A tyrosine stands in a loop between two helices of the target, with glutamates close by on either side, so that one short stretch offers both an aromatic ring and negative charge. The target is an RGS domain-containing protein from Osteoglossocephalai, and the binder is a helical miniprotein of 91 residues. All structures and binding changes described here come from a computational model, and none has been observed in an experiment.

Target sequence: LHRSHWRVLKHRKGLSAFRSFLVSEYSEENIDFYLACEDYKSTKSSAEMAVKAQKIFEEFIQSDAPREVNIDQRTRDVTKSNLEQPTRTCFDIAQLRIYTLMEKDCYPRFLRSAANREHSSQKHTAALTLLLDCS

Starting binder: EDPDRDARRAARRIYRRIRKIYQQLVEVEADSDDGSASEQEESLRQAEREIRQLRRAVRRHRFSRSDRRKLARRLDEAQDRIDIRLARIRR

This is the structural model for those sequences.
Amino acid sequence: LHRSHWRVLKHRKGLSAFRSFLVSEYSEENIDFYLACEDYKSTKSSAEMAVKAQKIFEEFIQSDAPREVNIDQRTRDVTKSNLEQPTRTCFDIAQLRIYTLMEKDCYPRFLRSAANREHSSQKHTAALTLLLDCS
Amino acid sequence: EDPDRDARRAARRIYRRIRKIYQQLVEVEADSDDGSASEQEESLRQAEREIRQLRRAVRRHRFSRSDRRKLARRLDEAQDRIDIRLARIRR
């Protein structure tokens, strides 16, 4: 399970601030994809899952997707193959890659950006909470 | 007037190239000490070459002062991470 990965995304104030930071770096598709994958995994109906899987793939994964996320071609190919019979886990590899990239790259910069006071002190506190929860 | 739209598209492409460098760095760091030091060094040197190309692209493009400063900091940080890893490999 991705429990440590989950903690940074459970705080609404922190999530909103982090997403705004990613918009300023032209990379908000990465967090939006992560959240879409979480919604996908909570979907109850198999028919609804199949619809959501196709939408996620077309928007974020396929080559030249309008909001293509930063994953390697091998991950893209595995994800495409998984969609022949969508399961609850079909995006797990791609989702983990995106989470790891954000955790190792974006989070440290987000904290420095918050320290430079582009956001209120409440958003600064949320950024520290996000970092602490990733441990 | 759509010069702002063209500038934003160019900025997004440059930021995307920087994120590919970080993706590569994350993969090197996530592979414990299992990989070949020679392969890790070559991957890091490839990232250095891309950083040099990106520095030139940032200078050539008419970014705002704020964006140029942000991009320079991103490239400096990536270079610092590469330097640390290379020093460990070259011991």

Residues below belong to the binder unless assigned to the target. At the outset, helix 1 lays A11, R12 and Y15 against that tyrosine, target Y26, while R12, R16 and R19 pair with nearby glutamates. Helix 3 contributes R74, E77 and R81. Each step is compared with the baseline, the best design up to that point.

The first step combines A11→L, D33→Y and R74→Y, and predicted affinity falls. L11 rests on target Y26 as alanine did, and Y33 makes no lasting contact. Y74 lies against target R109 and hydrogen-bonds to target E25, but gives up the arginine's salt bridges to target E25 and D105. R81 also loses its hydrogen bond to the backbone of target K104. These lost polar contacts may account for the decline.

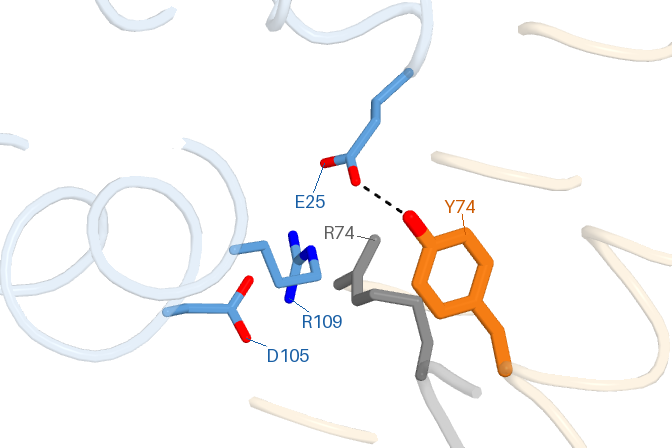
R74→Y near target E25, D105 and R109, with the old side chain gray, the new one orange and target residues blue. Here and below, any dashes link polar atoms that lie close in one sampled model; the text goes by what most predictions agree on, which may be fewer bonds.

With A11→F, K70→H, E77→R and R81→E, the design is predicted to bind far worse. The model cannot place it reliably, so its contacts are unknown. Reversing the charge at 77 would set an arginine against target R112, formerly its salt-bridge partner, and a glutamate at 81 could not donate the hydrogen bond to the backbone of target K104. Either might contribute.

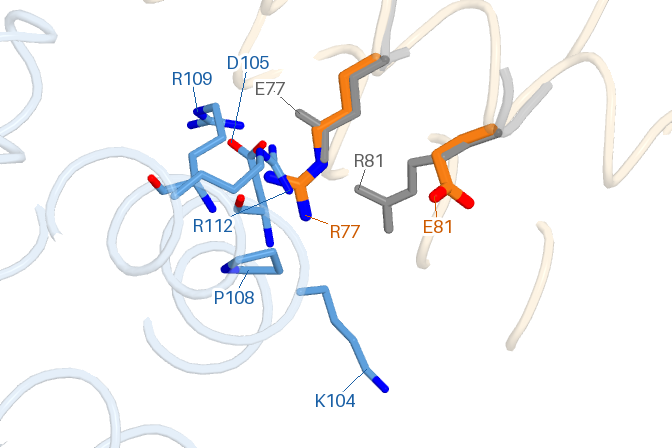
E77→R and R81→E laid onto the earlier pose, beside target K104, D105, R109 and R112.

The set R8→H, R19→V, R74→G and R81→F is predicted to weaken binding greatly. Again no dependable pose emerges. R19 had reached the backbone of target E25 and Y26, paired with target E29 and hydrogen-bonded to target N70, none of which a valine side chain can do. Since the polar groups at 74 and 81 vanish too, the blame cannot be divided.

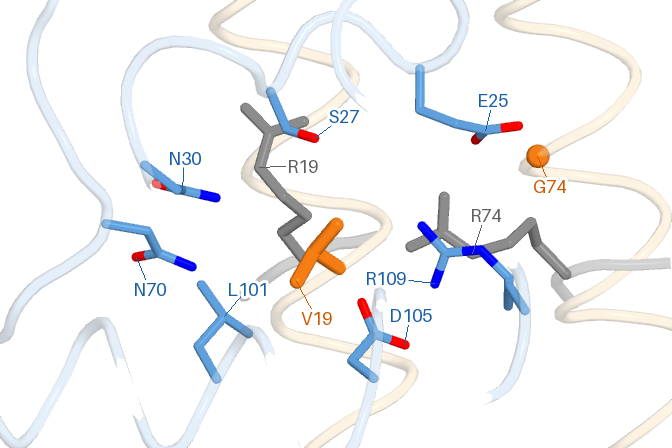
R19→V and R74→G with target E25, S27, N30, N70, D105 and R109.

After R16→N and E77→D, predicted affinity falls. R16 had formed salt bridges with target E29 and E68, whereas the short, neutral asparagine only grazes target N70. D77 keeps its charge but no longer holds target R112. Both side chains appear to fall short of their former partners.

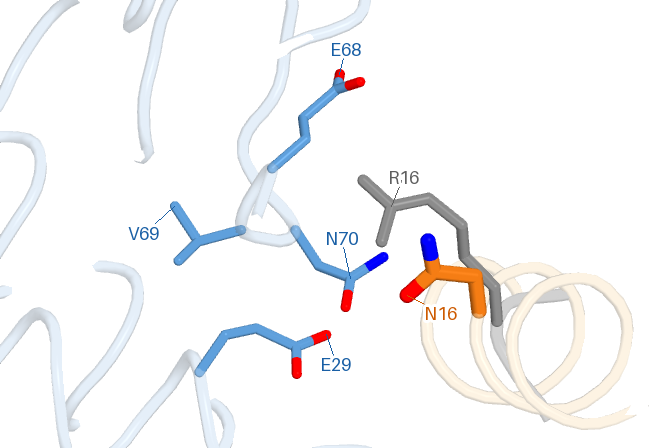
R16→N beside target E29, E68, V69 and N70.

Pairing K20→D with D33→Y is predicted to strengthen binding. The lysine only brushed target N70, while aspartate accepts a hydrogen bond from it. R16 and Q23 gain hydrogen bonds to the backbone of target V69 and N70, respectively, and K70 replaces R74 as the salt-bridge partner of target E25, though R81 loses its backbone bond. Y33 still has no stable partner, so a closer fit along this target loop is the likelier explanation. Both substitutions enter the baseline.

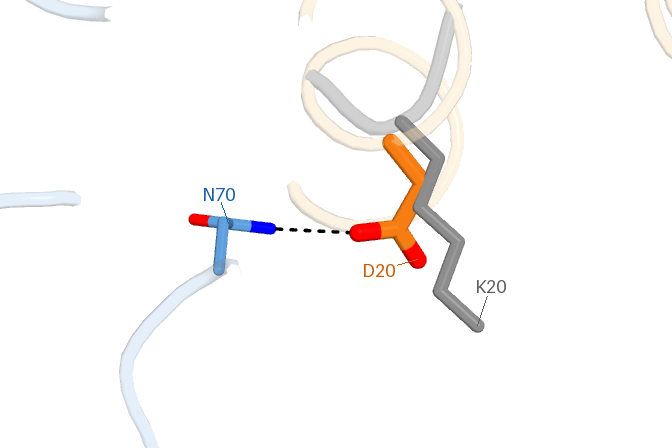
K20→D next to target N70.

Introducing Q23→V, R73→E and R74→Y leaves predicted affinity essentially unchanged. V23 trades a backbone hydrogen bond for packing against target N70, D72 and L101. Y74 replaces the salt bridge to target D105 with a hydrogen bond, and E73 stays out of contact. E77 and R81 gain polar contacts while R12 loses some, so gains and losses may cancel. The baseline is retained.

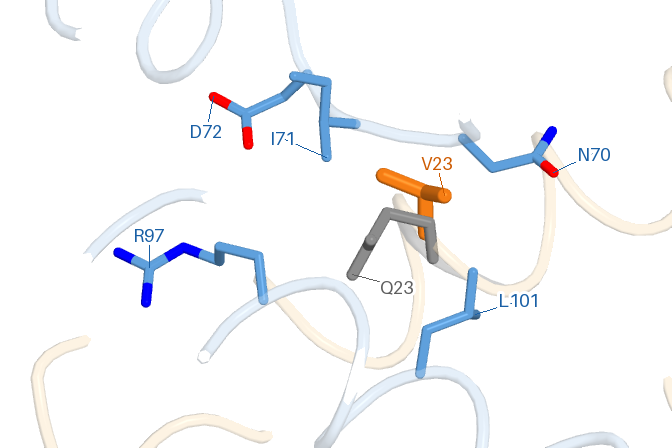
Q23→V among target N70, I71, D72, R97 and L101.

The variant carrying R12→I and R16→H is far inferior by the score. R12 had engaged target Y26, E28 and E29, and R16 had held target E68 and the backbone of V69. Neither replacement keeps a stable contact, and the binder adopts a different pose. Long, positive side chains thus seem to help position helix 1 on this acidic surface.

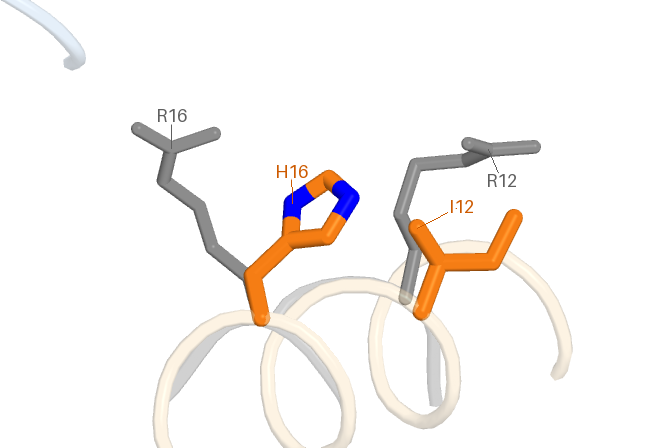
R12→I and R16→H, with the old binder laid onto the new pose and no target residue near enough to draw.

Together, R19→Q, Q23→V and R62→A are predicted to weaken binding. Glutamine preserves the hydrogen bond to target N70 and touches target L101, but loses the salt bridge to target E29 and the bonds to the backbone of target E25 and Y26. V23 also meets target L101, and position 62 is out of contact. Because V23 appeared earlier without a net penalty, suspicion falls on the loss of R19.

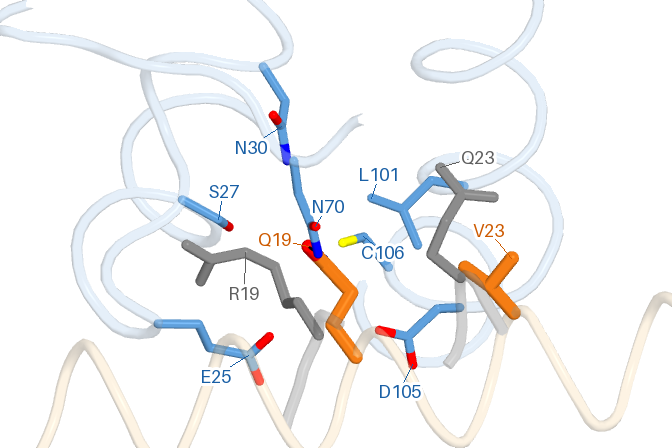
R19→Q and Q23→V with target E25, S27, N30, N70, L101 and D105.

With A11→L and Y22→V, predicted affinity rises. Leucine offers the ring of target Y26 more nonpolar surface than alanine does. V22 keeps the tyrosine's contact with target D105 and adds target L101, while R81 regains the backbone of target K104 and K70 loses its salt bridge. Better hydrophobic fit is a reasonable reading, although the two effects cannot be separated. Both are carried forward.

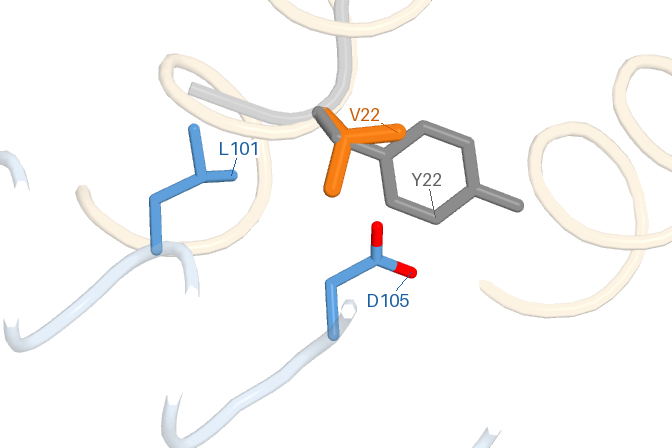
Y22→V against target L101 and D105.

A design with R16→T, R19→Q, V22→M and V26→F is predicted to bind much worse. T16 loses target E68 and V69, keeping only a main-chain hydrogen bond to target N70. Q19 touches target L101 but retains none of the arginine's polar contacts. M22 leaves target L101, and F26 extends from target K104 to D105. The added bulk evidently fails to compensate, and removing both arginines is probably the main cost.

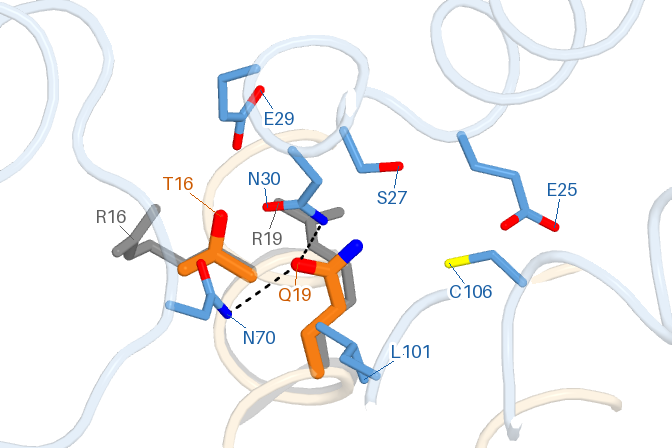
R16→T and R19→Q near target E25, S27, E29, N30, N70 and L101.

The substitutions S38→A and K70→R make no appreciable difference to predicted binding. Neither position holds a steady contact before or after, and the baseline stands.

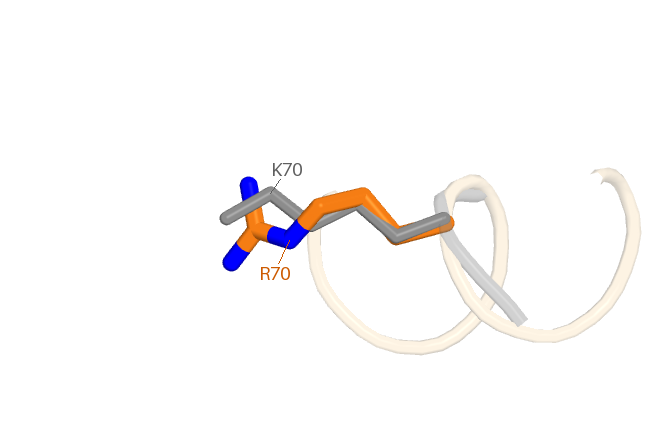
K70→R, with no target residue close enough to draw.

Predicted affinity also holds level with R16→K and L86→K. Lysine still lies along target E68, though without the arginine's salt bridge or its hydrogen bonds to the backbone of target E68 and V69. Position 86 is out of contact. A long, positive side chain at 16 may suffice even without those bonds. Neither substitution is kept.

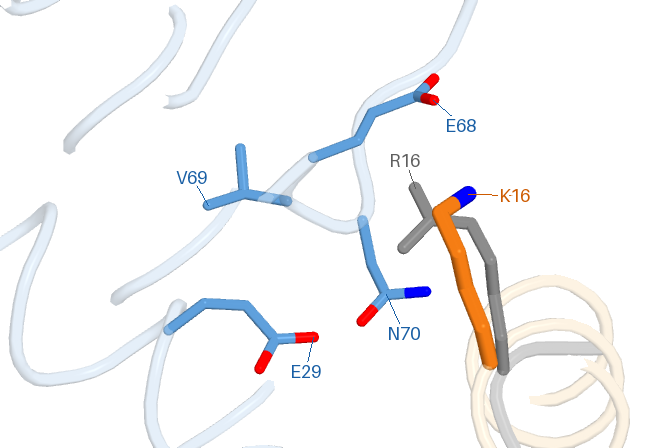
R16→K beside target E29, E68, V69 and N70.

Combining R19→L, D20→L, Q23→I and R74→Y gives a design that is predicted to bind worse. L19 and I23 both settle against target N70 and L101, and Y74 hydrogen-bonds to target D105 and R109. However, the polar network of R19 disappears, as does the bond from D20 to target N70. Nonpolar contact seems a poor replacement where the target presents amide and backbone groups.

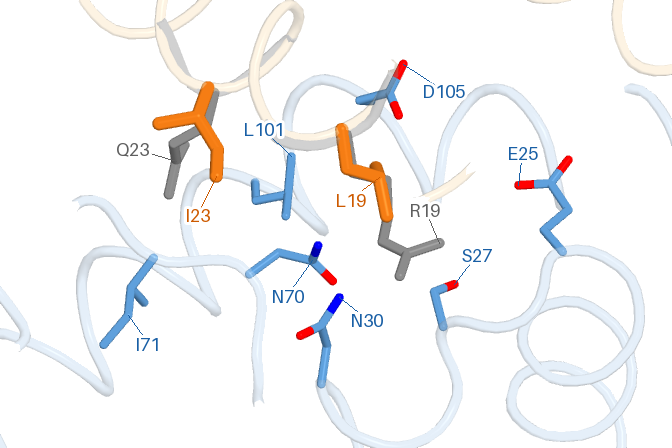
R19→L and Q23→I with target E25, S27, N30, N70, I71 and L101.

Making Q23→V, V26→I and R74→Y is predicted to strengthen binding. V23 gives up a hydrogen bond to the backbone of target R97 and lies against target N70 and L101. The longer I26 reaches target L101 while keeping K104. Y74 hydrogen-bonds to target D105 and R109, and removes a positive charge from beside the latter. V23 and Y74 have both appeared in level and inferior designs, so their value probably depends on context, here an intact R19 and fuller cover of target L101. All three join the baseline.

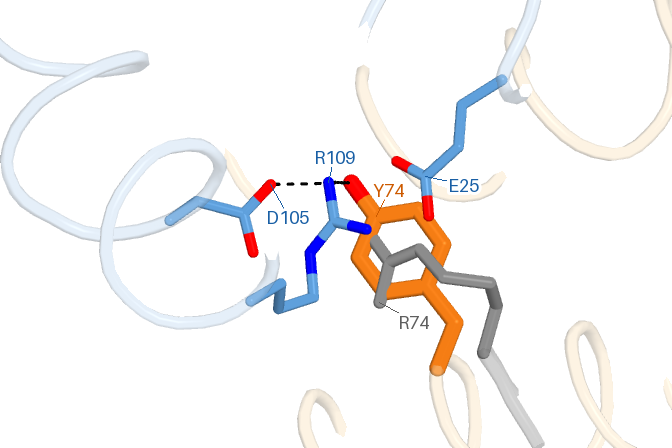
R74→Y near target E25, D105 and R109.

On adding E27→L, S32→V, Q40→K and K70→R, predicted affinity rises. E27 had placed a negative charge near target D72, whereas leucine packs against target D72 and R97. V32 only skims target R97, and K40 makes no stable contact. R70, idle in its earlier appearance, now hydrogen-bonds to target S24 and pairs with target E25. Y33 also engages, bonding to target D72 and leaning on target R74. Relief of repulsion and a wider interface plausibly share the credit, and this design becomes the baseline.

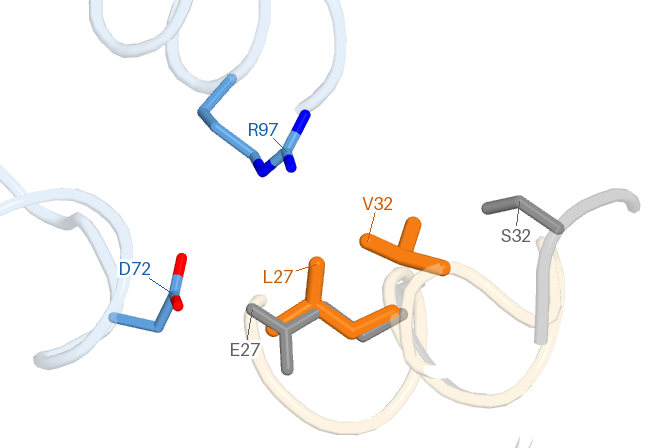
E27→L and S32→V beside target D72 and R97.

The group D4→E, R16→K, Q53→A and E77→D is neither superior nor inferior by the score. K16 keeps only glancing contact with target E68 and N70, and D77 retains target R112 but loses R109. Positions 4 and 53 remain unengaged. The contacts do not explain why these losses cost so little. The tolerance of D77 here does suggest that asparagine at 16 was the greater problem when those two were paired. The baseline is unchanged.

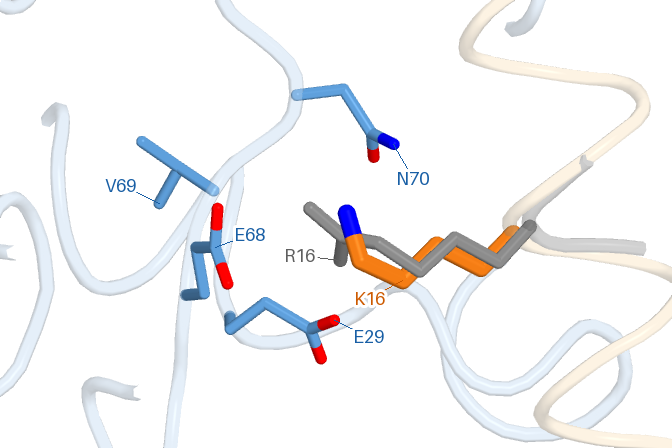
R16→K near target E29, E68, V69 and N70.

With R8→Q, Y15→N and D20→H, predicted affinity falls sharply. Position 8 barely reaches target Y26 in either form. N15 still touches that tyrosine but no longer covers target E25, and H20 loses the hydrogen bond to target N70. R70 loses its salt bridge, and Y74 shifts its hydrogen bond from target D105 to E25. Removing the ring at 15 and the acceptor at 20 probably loosens the middle of the interface.

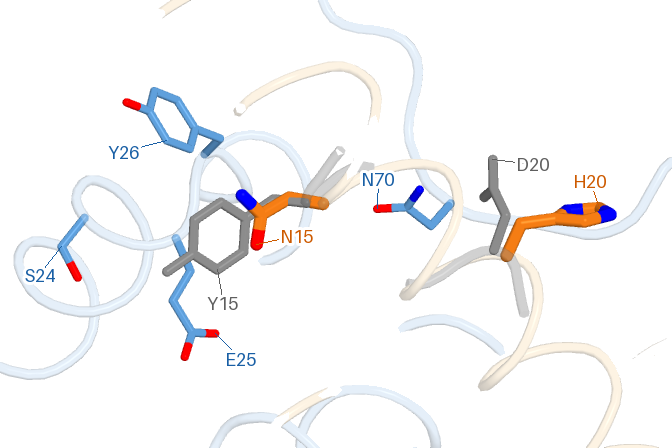
Y15→N and D20→H with target S24, E25, Y26 and N70.

The best design overall is the one completed by E27→L, S32→V, Q40→K and K70→R. It also carries A11→L, K20→D, Y22→V, Q23→V, V26→I, D33→Y and R74→Y. Its interface is modelled with confidence, and it is predicted to bind far better than the starting design.

Final binder: EDPDRDARRALRRIYRRIRDIVVQLILVEADVYDGSASEKEESLRQAEREIRQLRRAVRRHRFSRSDRRRLARYLDEAQDRIDIRLARIRR

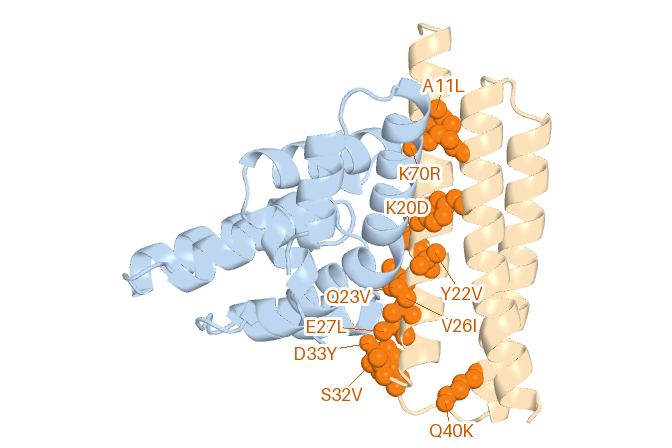
The final complex, with the target pale blue, the binder pale orange and side chains that differ from the start as orange spheres.

Against this target, the predictions favor a helix that is polar in its middle and has nonpolar packing on either side. Target Y26 is best surrounded by L11, R12 and the ring of Y15. Position 16 calls for a long, positive side chain near target E29 and E68, with arginine or lysine serving about equally. Position 19 favors arginine, which reaches target N70 and the backbone of target E25 and Y26, and position 20 favors aspartate for target N70. Further along, valine or isoleucine at 22, 23 and 26 suits the surface around target L101, and L27 and Y33 suit the area around target D72. On helix 3, the predictions favor R70 for target S24 and E25, Y74 for target D105 and R109, an acid at 77 for target R112, and R81 for the backbone of target K104.

The features to avoid are those found in designs predicted to bind worse: replacement of R19, short or neutral residues at 12 and 16, loss of Y15 or D20, and charge reversal at 77 and 81. An acid facing target D72 also appears unhelpful. Because the substitutions were always made in groups, each of these preferences remains an inference.